# Shaping a minibinder against the chaperone NapD

The starting design is a helical minibinder of 92 residues that lies across the strands of its target, the chaperone NapD.

Target sequence: MKSDRVSRRSFLSGQVQPSSLHISSAVVSVLPKHLENVVRLLSALPGVEVHHRNASKIVIVLEGPDSGALGARLAEISGWDGVLSANMVYEQIDDSAGHGEER

Starting design: SMYFFNQIIRNAKIIINEPLTDEEVISHLEIIISALTELLADPNVKLADELEEILASAMALLQRFKRGRGNEASYDKVREILSEIERIKGLQ

Backbone model:
């Protein structure tokens, strides 16, 4: 019974984590009359969180399995009615991410 | 206005120079983000577009630390934010 230690720092086999996790942020520029609708649409997208907005700009954080997926999501957003641009500001990649030591 | 610039600078320096846990880094990043938001609420602040990009970077950093994914590149970005904020403060 004996090994009763519960370690929360090991990445056990069987955990569902992406092998790569790409986290970036972007600034979405919008026509002010479209702001509320664009915020609503952004908030409904999986892997996108809205963190700040003013009358014409929305700051979002995006997560996804690779940088192409993040770029494709921003390209999609930039085509929405009322969106003037969706520009990535910061991207950081976890190389070989998720290959934590198995306990 | 200068108060919020100084708040960002102080908290960024703490993240860079002190041996913090990820939870402590998160708390300091939240203060940085709040101060950036206050600067952007001031219609007279210069270089607001640059401050918005810094805010976006800080938000991504916050998410990384919340996910347990902070690393040396994350701290390099905090150093870059510190440098950019010092420059923007000097141009007010």

The binder's third helix supplies most of the interface, running from target Lys57 and His52, past Val89, to target Ile23 and Glu63. The following loop and fourth helix meet target Tyr90, Gln92 and Asp94.

All structures and outcomes here come from computer prediction of the interface, and none from measurement. Each mutant is compared with its parent, the best design up to that point.

## L61H

Problem: Assuming the L61H mutant were built, would it beat the parent at binding NapD?

Solution: Probably not; they are predicted to be even. On the third helix, binder Leu61 rests against target Tyr90, whereas histidine hydrogen-bonds to target Glu91. Some contacts with target Gln92 and Asp94 disappear while one with Ile23 forms, so the changes may cancel. Leucine stays.

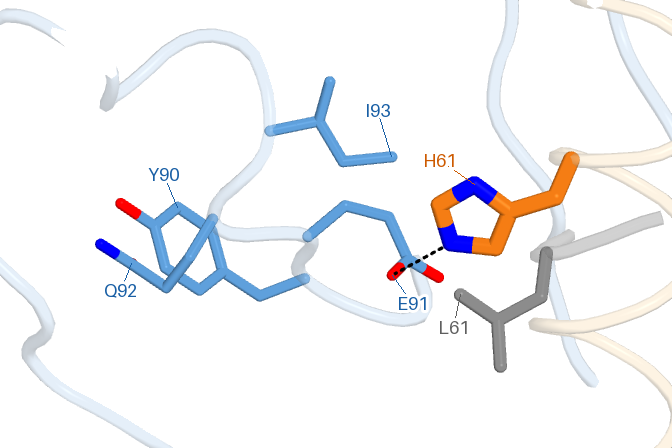
L61H beside target Tyr90, Glu91 and Gln92, with the old side chain gray, the new one orange and target residues blue. These views use one predicted model apiece and draw its polar contacts as dashes; only those that persist from model to model count as bonds in the text.

## S74L

Problem: Does S74L leave the target bound more firmly than the parent does?

Solution: No, less firmly, by prediction. Binder Ser74, on the fourth helix, hydrogen-bonds to target Gln92. Leucine only leans on that residue, and binder Leu61 loses touch with target Tyr90. The larger side chain may crowd this edge, and serine is kept.

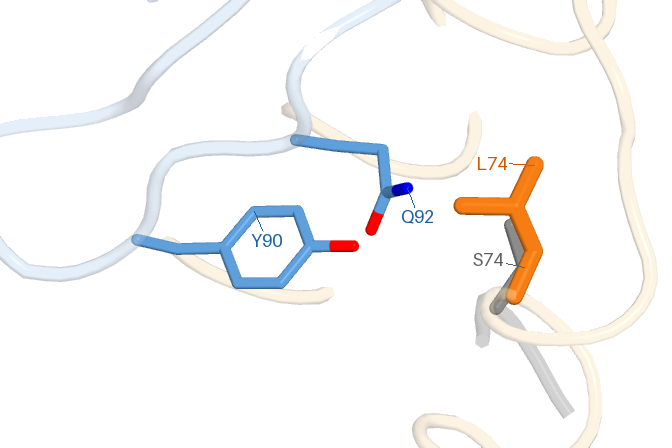
S74L with target Tyr90 and Gln92.

## R67P

Problem: Is R67P bad news for binding?

Solution: Yes, the prediction is very bad news. Binder Arg67, at the end of the third helix, forms a salt bridge with target Glu63. The mutant cannot be placed reliably on NapD. Proline removes the charge and, lacking a backbone amide hydrogen, may also distort the helix.

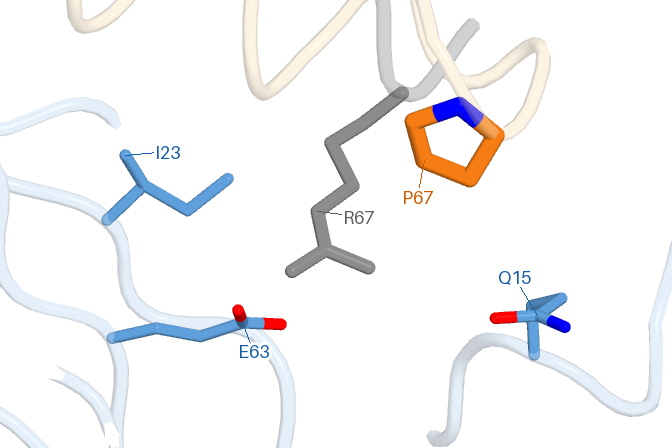
R67P with target Gln15, Ile23 and Glu63.

## R67W

Problem: Would an R67W mutant outdo the parent?

Solution: Probably not; it is predicted to fall short. Tryptophan finds no lasting partner, and target Glu63 loses both the salt bridge and its hydrogen bond from binder Gln63. Both replacements suggest that a long, positive side chain suits this acidic spot, and arginine remains.

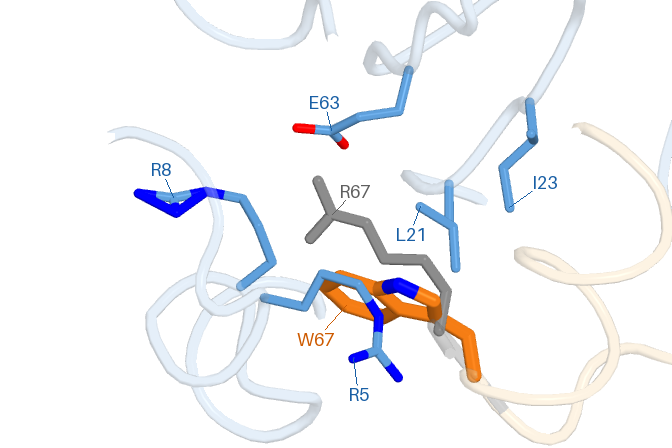
R67W with target Leu21, Ile23 and Glu63.

## L55S

Problem: Is NapD held more firmly after L55S?

Solution: No, far less firmly, as modelled. Binder Leu55, on the third helix, lies against target His52, and with serine no dependable arrangement of the complex emerges. A small polar group probably cannot cover the ring as leucine does. The parent stands.

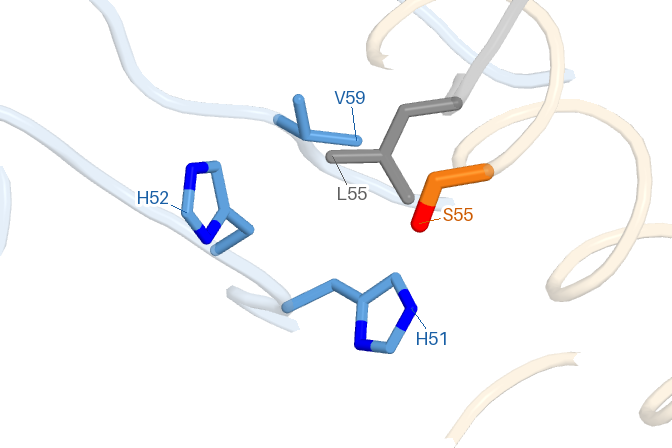
L55S with target His51, His52 and Val59.

## K77V

Problem: Does K77V spell trouble for binding?

Solution: Yes, serious trouble is predicted. Binder Lys77 reaches from the fourth helix to lie against target Tyr90, while the mutant's position on NapD is uncertain. Valine may be too short to reach the ring, and its branching near the backbone is unfavorable in helices. Lysine stays.

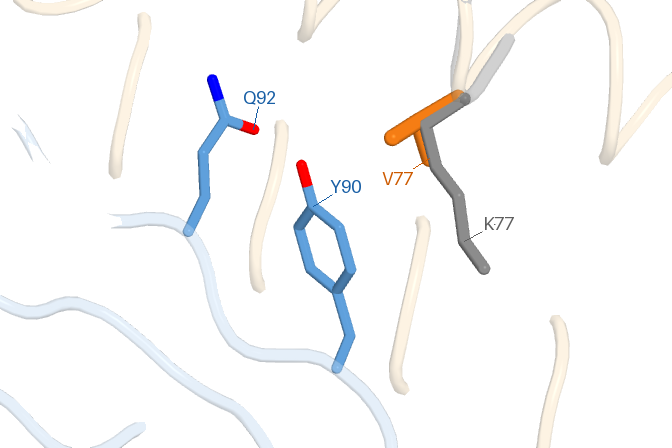
K77V, laid onto the parent's pose, with target Tyr90 and Gln92.

## M59Y

Problem: If the M59Y mutant were made, would it bind better than the parent?

Solution: Most likely, yes, and by a wide predicted margin. On the third helix, both binder Met59 and its replacement press against target His51, but a broad, rigid ring plausibly fits histidine better than a flexible chain. Binder Ala56 also gains contact with target Val59, and binder Arg67 with target Ile23, although binder Glu52 loses its salt bridge to target Lys57. This mutant becomes the parent.

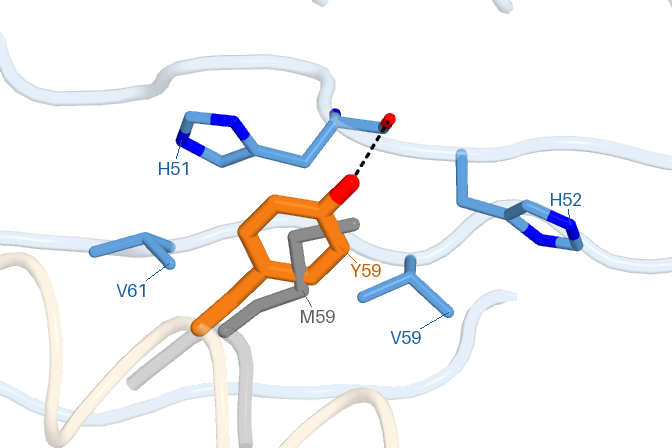
M59Y with target His51, His52, Val59 and Val61.

## R64I

Problem: Does R64I give a firmer grip on the target?

Solution: Yes, the computed grip is firmer. Binder Arg64, on the third helix, touches target Ile23 and Gln92, hydrogen-bonds to the Gln92 backbone and pairs with target Asp94. Isoleucine keeps only the packing, while binder Arg69 gains a backbone hydrogen bond with target Gln92 and binder Leu61 leaves target Tyr90. A compact hydrocarbon probably suits the nonpolar target Ile23 better. R64I is carried forward with M59Y.

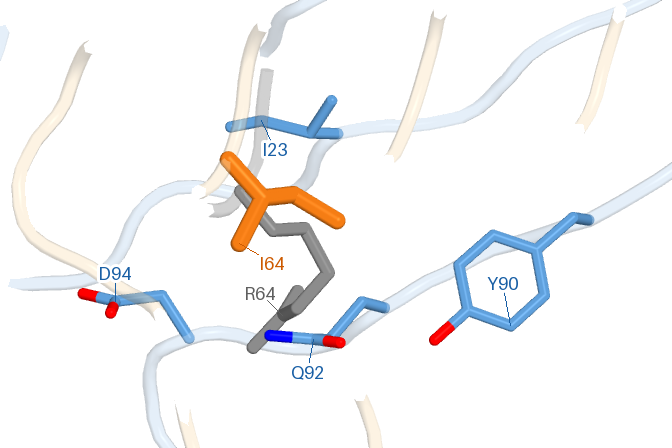
R64I with target Ile23, Tyr90, Gln92 and Asp94.

## N71S

Problem: Is N71S bad news for the interface?

Solution: No, it is predicted to be neither good nor bad. Binder Asn71, in the loop after the third helix, hydrogen-bonds to target Gln92, and serine does likewise. Either small polar group seems adequate, so the parent is unchanged.

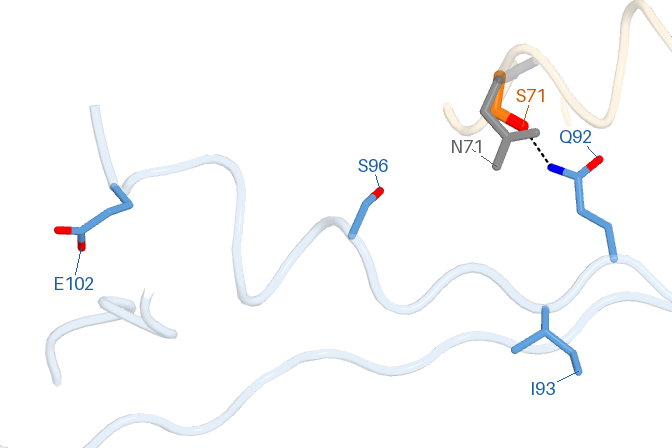
N71S with target Gln92, Ile93 and Ser96.

## E52I

Problem: Suppose E52I were built: would it surpass the parent?

Solution: Most likely, yes; better binding is predicted. Binder Glu52, on the third helix, hydrogen-bonds to target Asn54 and lies along target Lys57. Isoleucine gives up that bond, keeps the lysine contact and adds target Val27. Covering this nonpolar strand residue apparently outweighs the polar losses, which include the salt bridge from binder Asp49 to target Lys57. The parent is now E52I/M59Y/R64I.

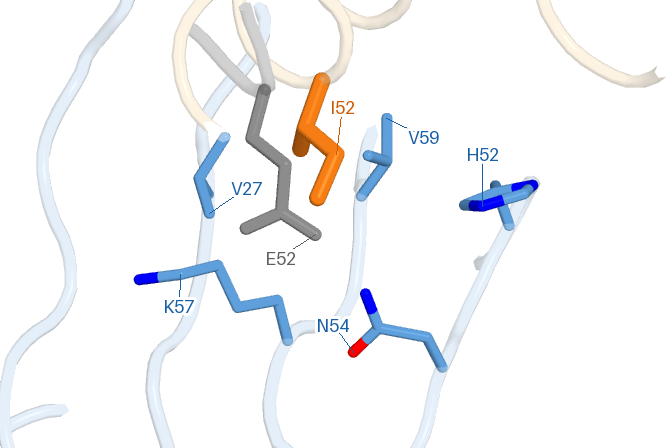
E52I with target Val27, Asn54 and Lys57.

## L55Y

Problem: Would L55Y leave NapD more tightly bound?

Solution: No, much less tightly, according to the prediction. Where binder Leu55 meets target His52, tyrosine also touches target His51 and Val59 and hydrogen-bonds to the His51 backbone. But the binder shifts, and despite new contacts elsewhere, its Gln63 parts from target Val61 and Glu63, and its Arg69 from target Leu21. The large ring seems to fit only by displacing the helix. Leucine is retained.

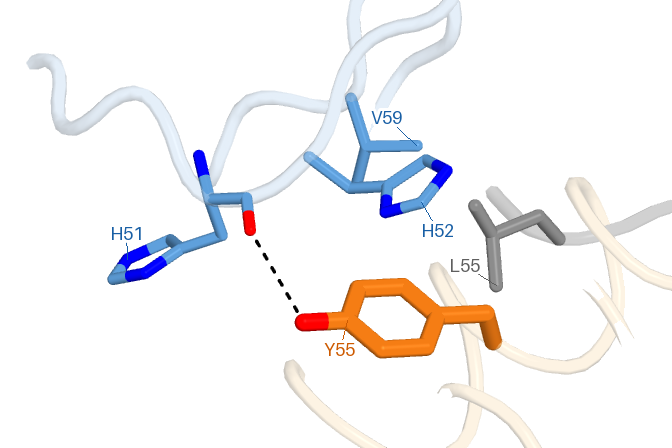
L55Y with target His51, His52 and Val59.

## L55H

Problem: Does L55H harm binding?

Solution: Yes, it is expected to. Histidine at binder position 55 sits against target His52 just as leucine does, so the contacts do not explain the decline. Its greater polarity may be the drawback. The parent stands.

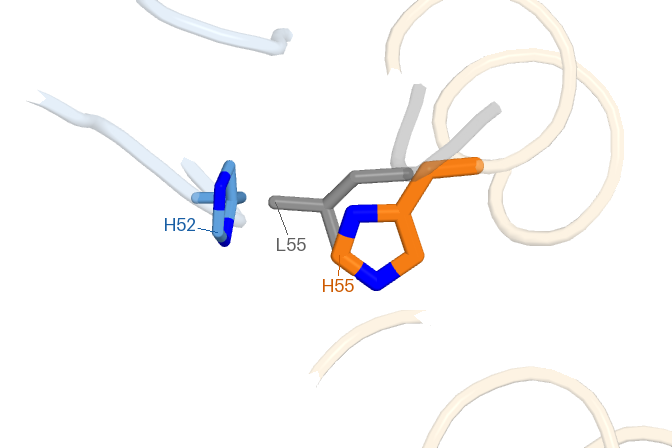
L55H with target His52.

## Q63L

Problem: Would a Q63L mutant beat the parent at binding?

Solution: Probably not; they are modelled as about level. Binder Gln63, on the third helix, contacts target Ile23 and Val61 and hydrogen-bonds to target Glu63. Leucine preserves the packing without the bond, and binder Arg67 slips off target Ile23. The hydrogen bond appears dispensable, but with nothing gained, glutamine stays.

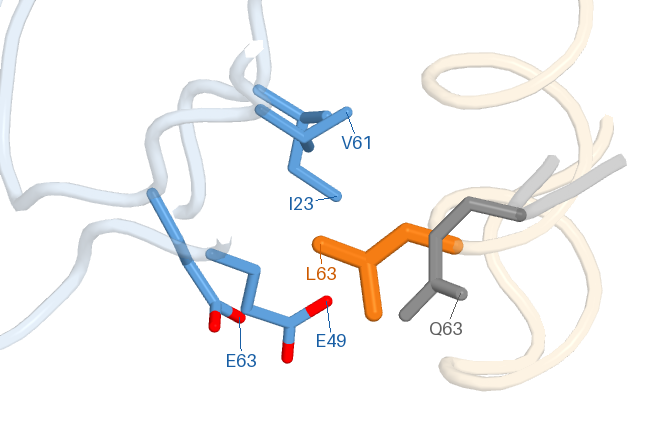
Q63L with target Ile23, Glu49, Val61 and Glu63.

## Q63K

Problem: Is the target held more firmly with Q63K?

Solution: No, about as firmly, by prediction. Lysine keeps glutamine's contacts with target Ile23 and Val61 and forms salt bridges with target Glu49 and Glu63, while binder Arg67 again leaves target Ile23. The cost of drawing charged groups out of water may offset the new pairs. The substitution is not kept.

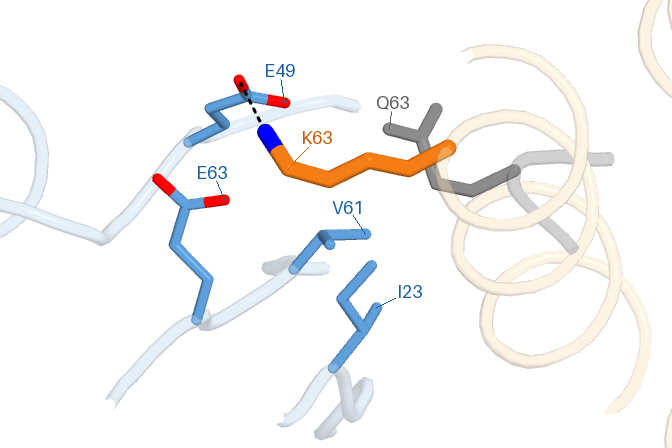
Q63K with target Ile23, Glu49, Val61 and Glu63.

## A56L

Problem: Is A56L bad news for the binder's hold?

Solution: Yes, a large loss is predicted. Binder Ala56, on the third helix, nestles against target Val59 and Val89 and makes a backbone hydrogen bond with target Ser25. Leucine instead meets target Val27 and Val59, and the binder moves. New contacts form, but its Ile52, Glu53 and Gln63 lose target Val27, Val89 and Ile23, respectively. There is probably room only for a small side chain, and alanine remains.

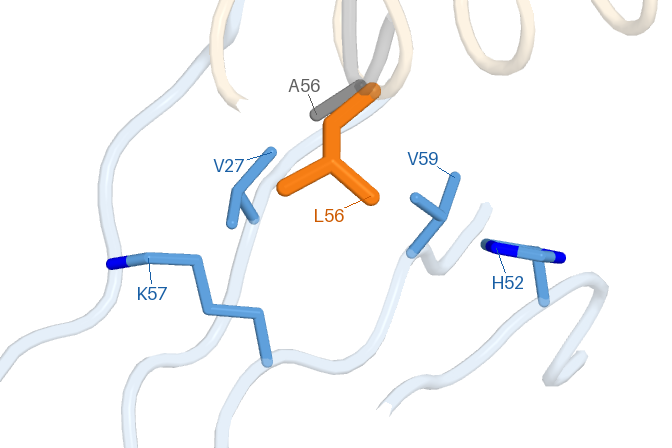
A56L, with the old binder laid onto the new pose, beside target Val27, His52, Lys57 and Val59.

## S74T

Problem: If S74T were made, would it outperform the parent?

Solution: Probably not; the prediction is a near tie. Threonine loses the hydrogen bonds between binder Ser74 and target Gln92 and only grazes target Tyr90 and Gln92, while binder Leu61 regains target Tyr90. This suggests that leucine's earlier cost here owed more to bulk than to lost bonding. Serine stays.

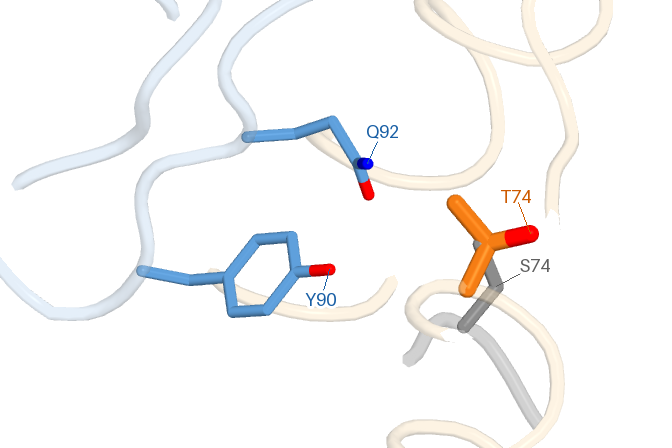
S74T with target Tyr90 and Gln92.

## L55M

Problem: Does L55M tighten the hold on NapD?

Solution: No, the computed hold is about the same. Methionine covers target His52 as binder Leu55 does, though binder Arg69 loses contact with target Leu21. Set beside serine, tyrosine and histidine, it points to a preference for a medium-sized, nonpolar chain. The parent keeps leucine.

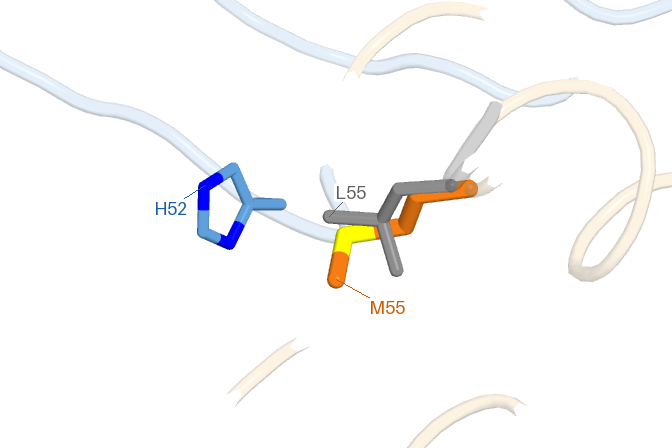
L55M with target His52.

## L40I

Problem: Is L40I a setback for binding?

Solution: No, it is predicted to be neutral. Binder Leu40, on the second helix, only brushes target His52, as does isoleucine. Such a mild change at the margin probably has little influence, and it is not carried forward.

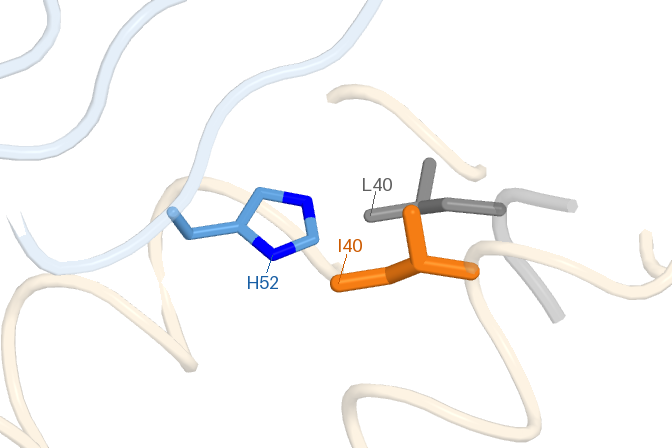
L40I with target His52.

## G68W

Problem: Assuming G68W were built, would it bind better than the parent?

Solution: Probably not; they are expected to be even. Binder Gly68, in the loop after the third helix, has no consistent target partner. Tryptophan spreads over target Leu21 to Ile23 and Gln92 to Asp94, hydrogen-bonding to Asp94. However, binder Arg67 and Arg69 lose target Leu21, and Arg69 loses its backbone bond with target Gln92. The ring may merely replace what its neighbors supplied. Glycine stays.

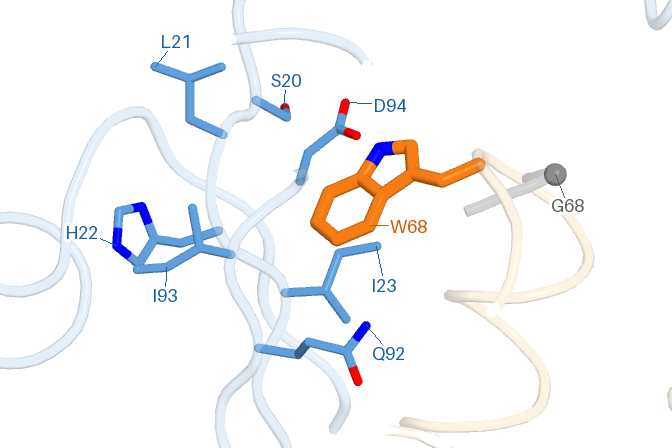
G68W with target Leu21, His22, Ile23, Gln92, Ile93 and Asp94.

## E52I/M59Y/R64I and what NapD wants

The best design of the series carries E52I/M59Y/R64I. Its interface is modelled with confidence, and it is predicted to bind far better than the starting design.

Final design: SMYFFNQIIRNAKIIINEPLTDEEVISHLEIIISALTELLADPNVKLADELIEILASAYALLQIFKRGRGNEASYDKVREILSEIERIKGLQ

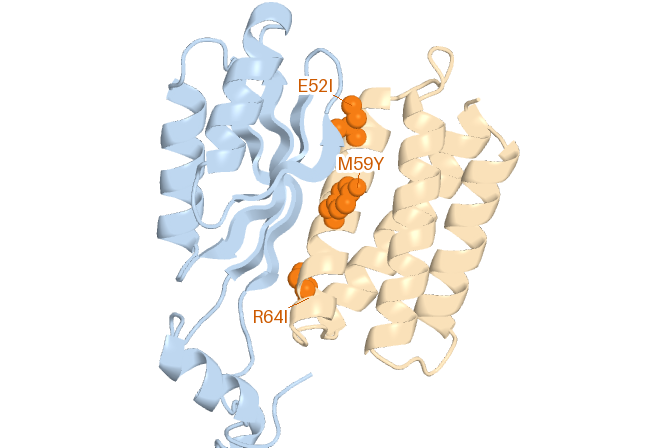
The whole final complex, with the target pale blue, the binder pale orange and the E52I/M59Y/R64I side chains as orange spheres.

The predictions favor a helix that lies close against NapD's strands, with side chains sized to fit them. On the binder, that means an aromatic Tyr59 against target His51, Ile52 over target Val27, and Ile64 beside target Ile23 and Gln92. Binder position 55 does best with leucine or methionine against target His52, and position 56 with a small alanine. Farther along, the predictions favor keeping binder Arg67 paired with target Glu63 and binder Lys77 along target Tyr90.

Binder positions 40, 61, 63, 68 and 71 tolerate the substitutions tried, and position 74 accepts serine or threonine. The predictions disfavor leucine's bulk at 56 or 74, polar or aromatic groups at 55, proline or tryptophan at 67, and valine at 77. Extra contacts alone promise little: both mutants that gain them while shifting the binder are predicted to bind far worse.